# Substitutions in a nanobody designed against a chalcone isomerase domain-containing protein

The target was a chalcone isomerase domain-containing protein from Pseudomonadaceae.

Target sequence: MKPLALFMTLILALPATASPSSLTLFGEGTASYLLVRVYDARLYAPAQTPVDRLLDQHTPRRLSLEYRVAIDRADIETAAWRTLERQHDSTRLAALRPAIDQLHGAMQSVQPGDRYLLEYQGDGTLELYFNEQPVIRLQNPELAEVYFGIWLGEPPLSPRLRAQLIGRR

Starting nanobody, numbered sequentially along the chain: QVKLEESGGGLVQAGGSLRLSCAASGRDASSVSAGWFRQTPGKERELVAAIIVIPLFLHYADSVKGRFTISRDNAKSTVYLQMNSLKPEDTAVYYCAASEQNGSPAYWGPGTQVTVSS

This is the structural model for those sequences.
């Protein structure tokens, strides 16, 4: 019934973290349109990460989004796709479509106060959390680069928010 | 590049209704977020209602929820504000505003007066 003897010993032997202990708050801001606040965002990364290394496949990172408005899942997906299509050619996006569809399929509509957390471990592991519950885990370093690029790439979803996330006020 | 022109303002008794229209012209007029702001003398403009297009959702100020409805007719490039159960406090100049893909309003109409008599 319970593998507690084995796992309790392992947990106690590695009490330090189940989460990256080297990540610090890199920047934070609010996504707004027509002065409507849509979500608050926080980016975490290793201290002193150069901005041009934030999307590197070996750089762990975490983006927290706390929504302030209700948005249907389909509309979240559409906003992501519109941004990705401005950033990447159709061949690259076609190759990534199965992985993007898996990520989007794990999402749900948001209400005010709902939180998404996107976490990349720096080893190819990408995880999505909804209200602190893991909803999908993928092994795809290219997806992690591309999807975090929605906020951190060029042209980003919001240039003002990108500036806030990378610590430029 | 996007030009906005409001219509439909006027004088109405409390409890009445008005429908404001905001006609948009120019390149990509249907692909921008649009909304209605209002301003009384000596105060700053306040957001009343908005249609955000990326992501798509509607937003209302608490003071107008349940009484006002924003909508868009993409074929006509027109945004509407249906105002029901009007109160004297709704008296203001109403401005249509639009933003490109992100940020603060980039385009404004000249405004239309709404006056609600008690």
């Amino acid at each position: 019934m319970k593998p507690l003897a084995l796992f309790m010993t392992l947990i106690l032997a590695l009490p330090a973290t189940a989460s990256p202990s080297s990540l610090t708050l890199f920047g934070e801001g609010t996504a707004s349109y027509l002065l409507v606040r849509v979500y608050d965002a926080r980016l975490y990364a290793p201290a002193q990460t150069p901005v041009d290394r934030l999307l590197d496949q070996h750089t762990p990172r975490r983006l927290s989004l706390e929504y302030r408005v209700a948005i249907d899942r389909a509309d979240i997906e559409t906003a992501a796709w519109r941004t990705l299509e401005r950033q990447h050619d159709s061949t690259r996006l076609a190759a990534l479509r199965p992985a993007i569809d898996q990520l989007h399929g794990a999402m749900q509509s948001v209400q005010p106060g709902d939180r998404y957390l996107l976490e990349y471990q720096g080893d190819g592991t990408l995880e999505l959390y909804f209200n602190e519950q893991p909803v999908i885990r993928l092994q795809n370093p290219e997806l992690a680069e591309v999807y975090f690029g929605i906020w951190l790439g060029e042209p980003p979803l919001s240039p003002r928010l990108r500036a806030q996330l990378i610590g430029r006020r | 590049q996007v030009k906005l022109e409001e219509s439909g303002g006027g004088l109405v008794q409390a409890g009445g209704s008005l429908r404001l229209s905001c006609a948009a012209s120019g390149r990509d007029a249907s692909s921008v977020s649009a909304g209605w702001f209002r301003q009384t003398p000596g105060k700053e403009r306040e957001l009343v209602a908005a249609i955000i297009v990326i992501p798509l959702f509607l937003h209302y100020a608490d003071s107008v929820k349940g009484r006002f409805t924003i909508s868009r007719d993409n074929a006509k490039s027109t945004v509407y504000l249906q105002m029901n159960s009007l109160k004297p406090e709704d008296t203001a100049v109403y401005y249509c505003a639009a933003s490109e893909q992100n940020g603060s309003p980039a385009y404004w109409g000249p405004g239309t007066q709404v006056t609600v008599s008690s």

All structures were predictions, and each outcome was computed by comparing the modelled interfaces, not measured.

## Trial 1: N102S+S104P

With N102S+S104P in CDR3, computed binding went up, and the variant became the baseline. N102 had rested against target Y33 and S158. The shorter serine kept the Y33 contact and hydrogen-bonded to S158, while binder L56 lost contact with target D75. Position 104 only grazed target L35 before and after, so any benefit from proline may have come from stiffening the loop.

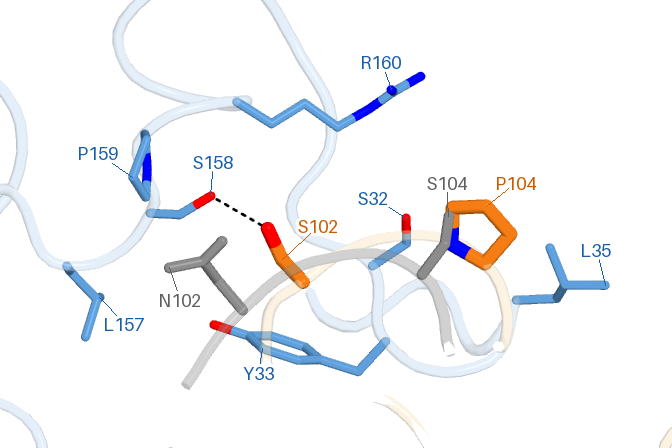
N102S+S104P near target Y33, L35 and S158, with old side chains in gray, new ones in orange and target residues in blue. Here and below, any dashes link polar atoms that lie close in one sampled model; the description keeps to bonds found in a majority of the models.

## Trial 2: I54L+S99Q

I54L+S99Q outperformed the baseline in silico and was carried forward. In CDR2, I54 had contacted target L157 and made a backbone hydrogen bond to target Y33; leucine instead lay against A79 and R82 on a target helix. In CDR3, Q99 kept serine's contact with target L34 and added a hydrogen bond to its backbone, plausibly through its longer reach. Binder F37 and P55 also gained contacts, although S102 and G103 lost hydrogen bonds. Either substitution could have driven the gain.

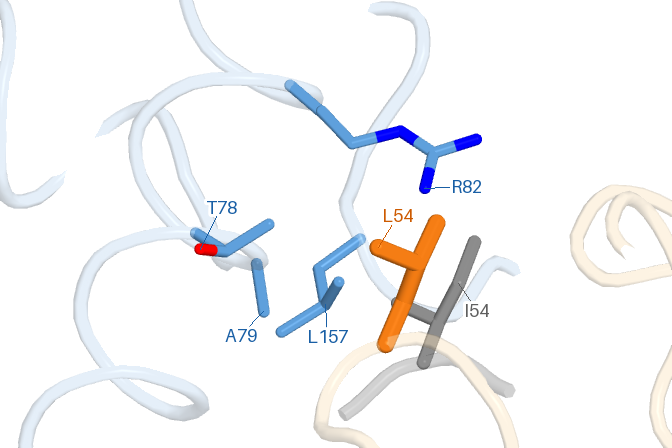
I54L beside target T78, A79, R82 and L157.

## Trial 3: L56V+F57L

Computed binding fell with L56V+F57L, and the baseline was kept. In CDR2, F57 had spanned a hydrophobic patch formed by target V36, V38, V69 and I71, of which leucine reached only V69. L56 lay against target D75 in this baseline, whereas valine hardly met it. Both smaller side chains probably left the surface less well covered.

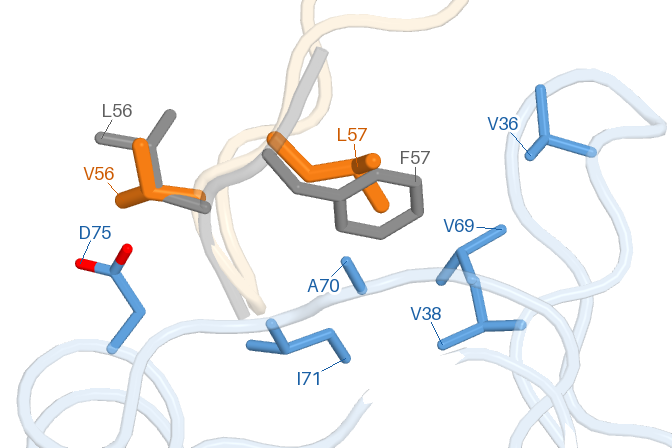
L56V+F57L with target V36, V38, V69, I71 and D75.

## Trial 4: A50M+Q101E

A50M+Q101E underperformed by a wide margin in silico and was discarded. No reliable binding pose emerged, leaving only the old contacts to interpret. Q101 in CDR3 had leaned on target Y33 and hydrogen-bonded to it and to the backbone of target L157. Glutamate adds a charge and lacks the amide's hydrogen-bond donor. A50 in CDR2 had brushed target V36, where methionine may not have had room.

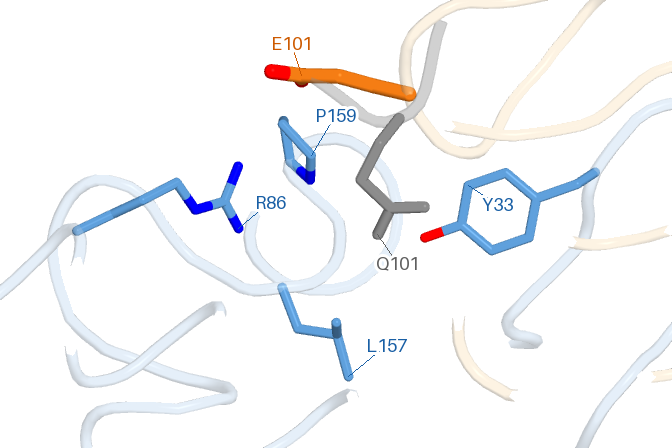
Q101E, laid onto the earlier design's pose, near target Y33, R86, L157 and P159.

## Trial 5: S33R+F57W

S33R+F57W sent computed binding sharply down and was rejected. The variant could not be placed on the target with confidence. S33 in CDR1 had touched target L34, an unlikely partner for a long, charged arginine. Tryptophan kept position 57 aromatic but may have been too large for the hydrophobic patch.

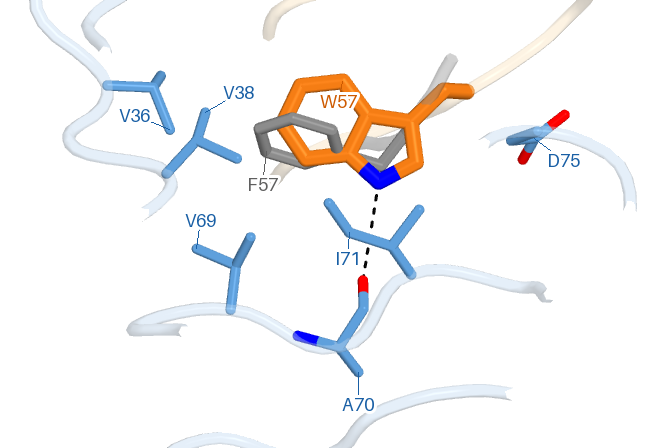
F57W among target V36, V38, V69 and I71.

## Trial 6: G35L+F57L

The G35L+F57L variant greatly underperformed in silico and was dropped. Binder G35 in CDR1 had just reached target L34, and the variant gave no dependable pose. Because F57L had still allowed a pose in trial 3, suspicion fell on the added bulk at position 35, which may have crowded the interface or the nanobody's own fold.

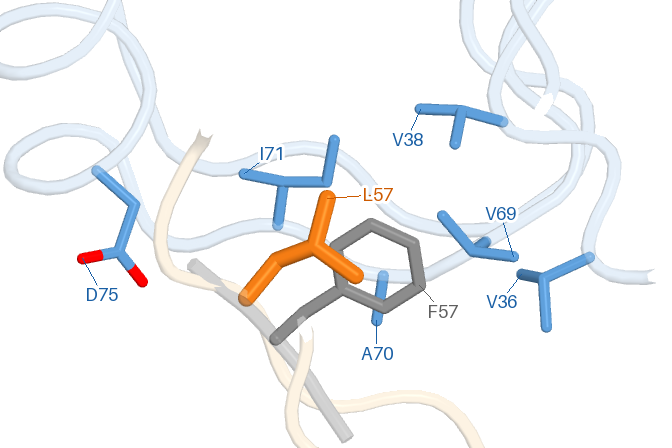
F57L shown with target V36, V38, V69 and I71.

## Trial 7: L56H+G103S

L56H+G103S raised computed binding and became the new baseline. Histidine lay against target D75 as leucine had, and its polar ring may be a better neighbor for a carboxylate, although no hydrogen bond or salt bridge was seen. Position 103 in CDR3 had no consistent target contact before or after. Binder I52 lost target L34 and binder P55 lost target D75, so the contacts alone did not explain the gain.

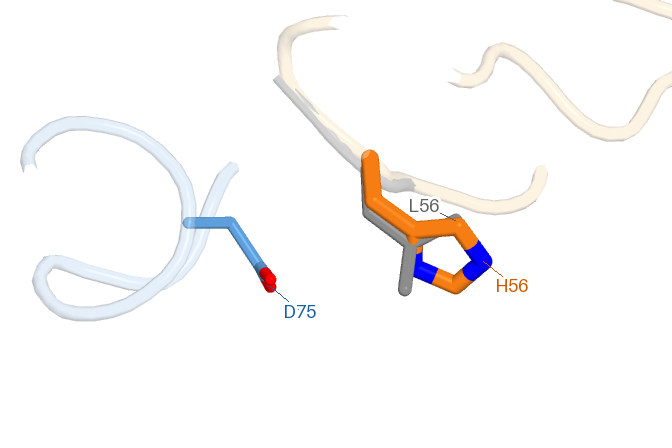
L56H next to target D75.

## Trial 8: V53I+Q101D

After V53I+Q101D, computed binding went down, and neither substitution was kept. Position 53 in CDR2 made no lasting target contact in either form. D101 formed a salt bridge with target R86 but gave up glutamine's interactions with target Y33 and L157, and binder P55 lost target A79. The new charge pair apparently did not make up for these losses.

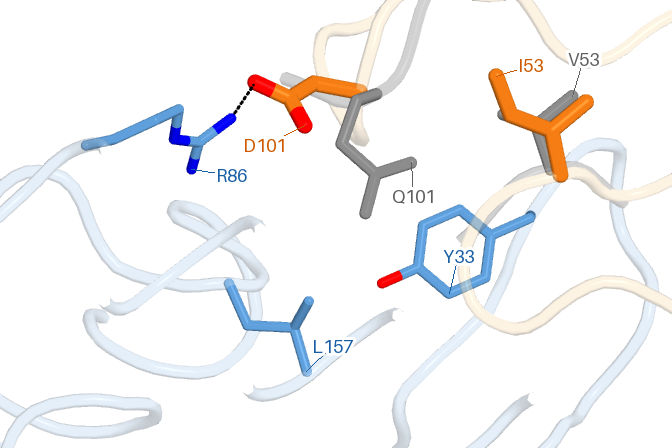
V53I+Q101D with target Y33, R86 and L157.

## Trial 9: P55G+A106I

P55G+A106I underperformed the baseline in silico and was set aside. In CDR3, I106 engaged target L34 and L35, where alanine had only skimmed L34, and S102 regained target Y33 and S158. In CDR2, however, glycine lost proline's contacts with target I71 and A79 and merely grazed R82. Binder L54 also lost target A79, and F57 lost target V36 and V38, suggesting that the rigid proline had positioned its neighbors.

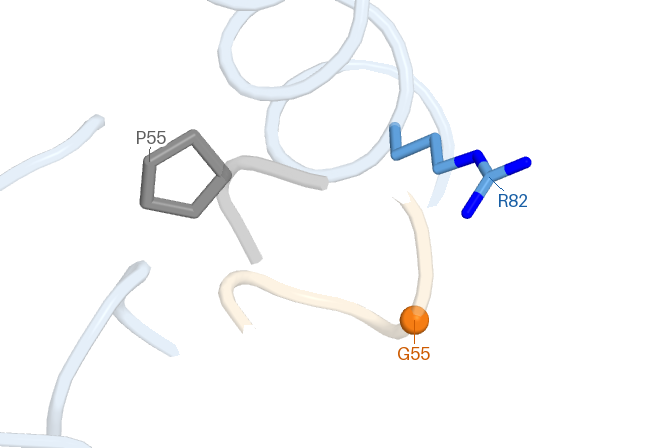
P55G near target R82, with the old binder laid onto the new pose.

## Trial 10: V53I+H56V

Computed binding dropped steeply with V53I+H56V, leaving the baseline in place. I53 made only a glancing contact with target R82, and V56 retained little of histidine's contact with target D75. Binder P55 exchanged target A79 for V38. The short, branched valine may have fitted the helix poorly, though these modest shifts did not fully explain so large a drop.

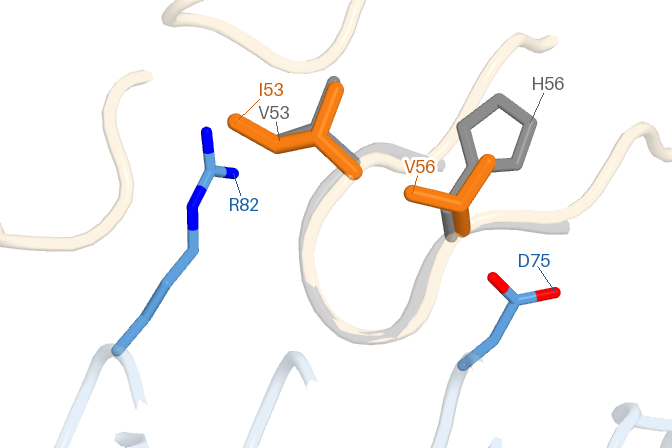
V53I+H56V beside target D75 and R82.

## Trial 11: L54H+F57M

L54H+F57M strongly underperformed in silico and was not retained. In the baseline, L54 touched target A79, R82 and L157, of which histidine kept only R82. Methionine at 57 reached only target V69. Both CDR2 positions thus lost nonpolar contacts, and a flexible chain appeared to be a poor stand-in for the broad phenyl ring.

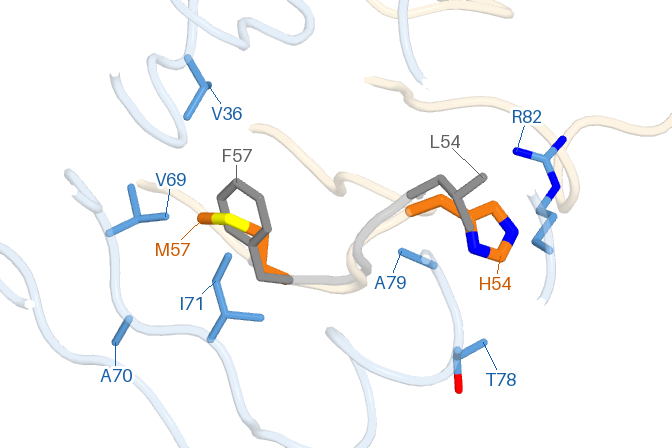
L54H+F57M with target V36, V69, I71, A79 and R82.

## Trial 12: H56N+F57L

H56N+F57L caused a large fall in computed binding and was rejected. Asparagine scarcely reached target D75, suggesting that polarity alone was not enough at 56, and leucine held only target I71 in the hydrophobic patch. Binder L54 gained a backbone hydrogen bond to target Y33, but Q101 lost its hold on that tyrosine and P55 lost target A79.

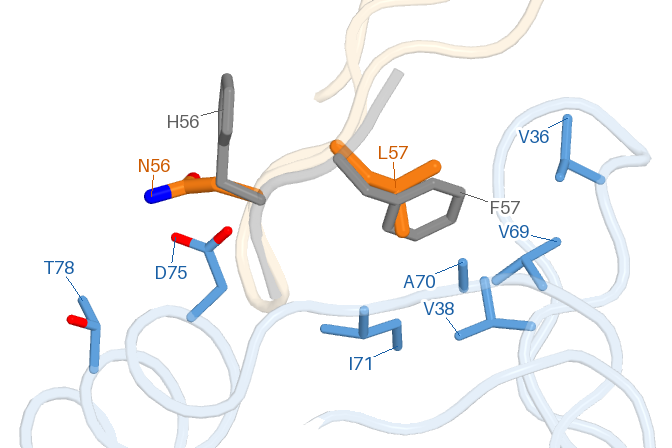
H56N+F57L near target V36, V38, V69, I71 and D75.

## Trial 13: A34T+P55G

With A34T+P55G, computed binding went far down, and the baseline stood. Position 34 in CDR1 remained in marginal contact with target L34, while G55 had no stable target contact. Binder L54 lost target R82, F57 lost target V36, and Q101 lost its hydrogen bond to target Y33. As in trial 9, the spreading losses were consistent with glycine loosening CDR2.

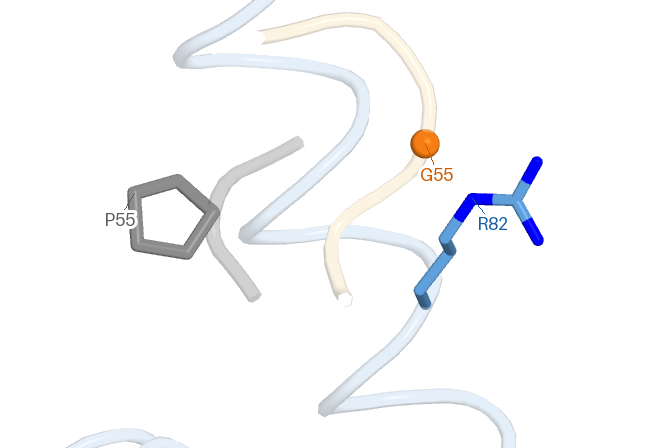
P55G and target R82, with the old binder superimposed on the new pose.

## Trial 14: I52L+P104Q

I52L+P104Q underperformed heavily in silico and was discarded. In CDR2, leucine kept isoleucine's contacts with target Y33 and V36, while Q104 lost proline's faint contact with target R160. Elsewhere, binder S33 lost target L34, P55 traded target A79 for D75, and F57 traded target V38 for A70. Altered branching at 52 or a more flexible CDR3 could have shifted the fit.

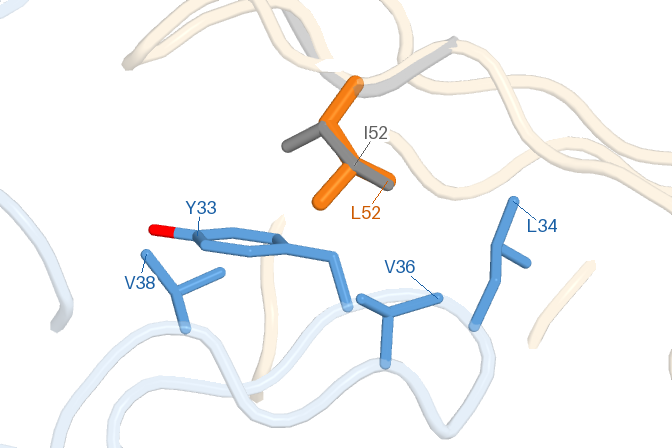
I52L against target Y33, L34, V36 and V38.

## Trial 15: H56V+Q101D

H56V+Q101D lowered computed binding greatly and was not adopted. Valine stayed against target D75 this time, but D101 only brushed target Y33, with neither glutamine's hydrogen bonds nor the salt bridge of trial 8. Binder P55 again lost target A79. Among the overlapping pairs of trials 8, 10 and 15, those containing H56V fared worst, suggesting that histidine offered more than simple contact.

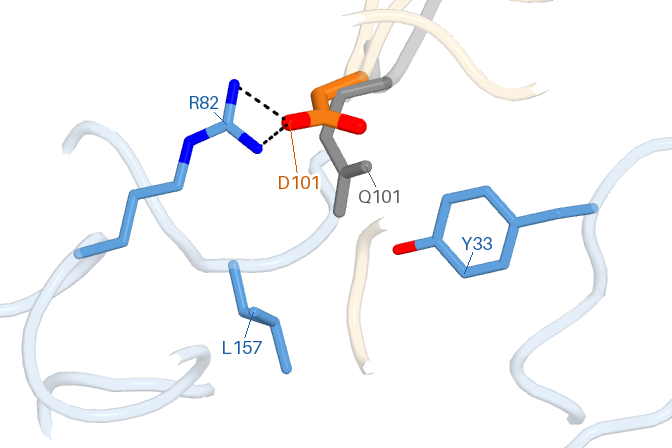
Q101D with target Y33, R82 and L157.

## Trial 16: A50R+F57D

The A50R+F57D variant severely underperformed in silico and was dropped. It gave no trustworthy pose. A50 had lightly touched target L34 and V36, and F57 had covered the adjoining hydrophobic patch. Both substitutions would put charges against nonpolar surface, where shedding their water would probably be costly.

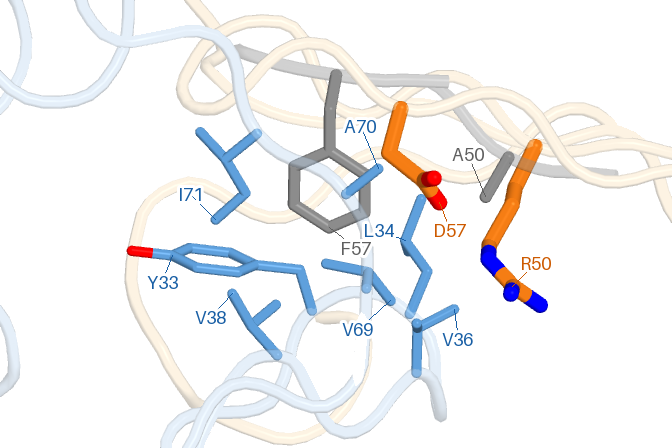
A50R+F57D near target L34, V36, V38, V69 and I71.

## Final design

The best design came from trial 7 and carried I54L+L56H+S99Q+N102S+G103S+S104P. It far outperformed the starting nanobody in silico, and its interface was predicted with confidence.

Final sequence: QVKLEESGGGLVQAGGSLRLSCAASGRDASSVSAGWFRQTPGKERELVAAIIVLPHFLHYADSVKGRFTISRDNAKSTVYLQMNSLKPEDTAVYYCAAQEQSSPPAYWGPGTQVTVSS

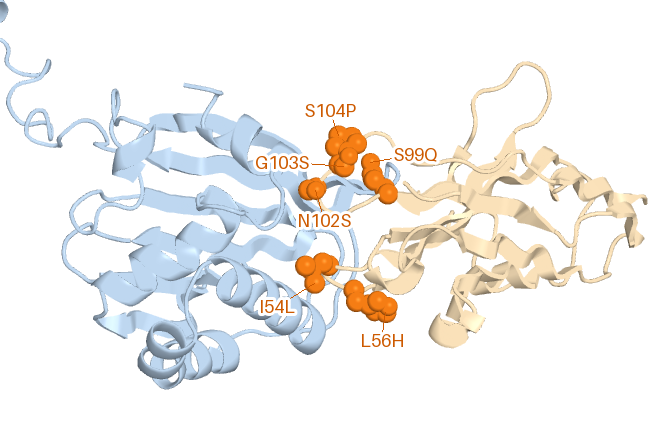
The whole final complex, with the target in pale blue, the binder in pale orange and side chains that differ from the start as orange spheres.

## What the predictions favored

Because substitutions came in pairs, preferences at single positions remained inferences. In CDR2, the predictions favored phenylalanine at 57 across target V36, V38, V69 and I71, a rigid proline at 55 against target I71 and A79, leucine at 54 against target A79, R82 and L157, and histidine at 56 beside target D75. Binder S33, I52 and H59, with framework F37 and L47, covered the target stretch from Y33 to V36.

In CDR3, they favored long, neutral hydrogen-bonding side chains: Q99 for the backbone of target L34, and Q101 for target Y33 and the L157 backbone. Binder S102 ended up against target P159, and P104 may have steadied the loop.

The predictions disfavored pairs that replaced F57, put glycine at 55, shortened 56 to valine or asparagine, made 101 acidic, or placed large side chains at binder positions 33, 35 or 50.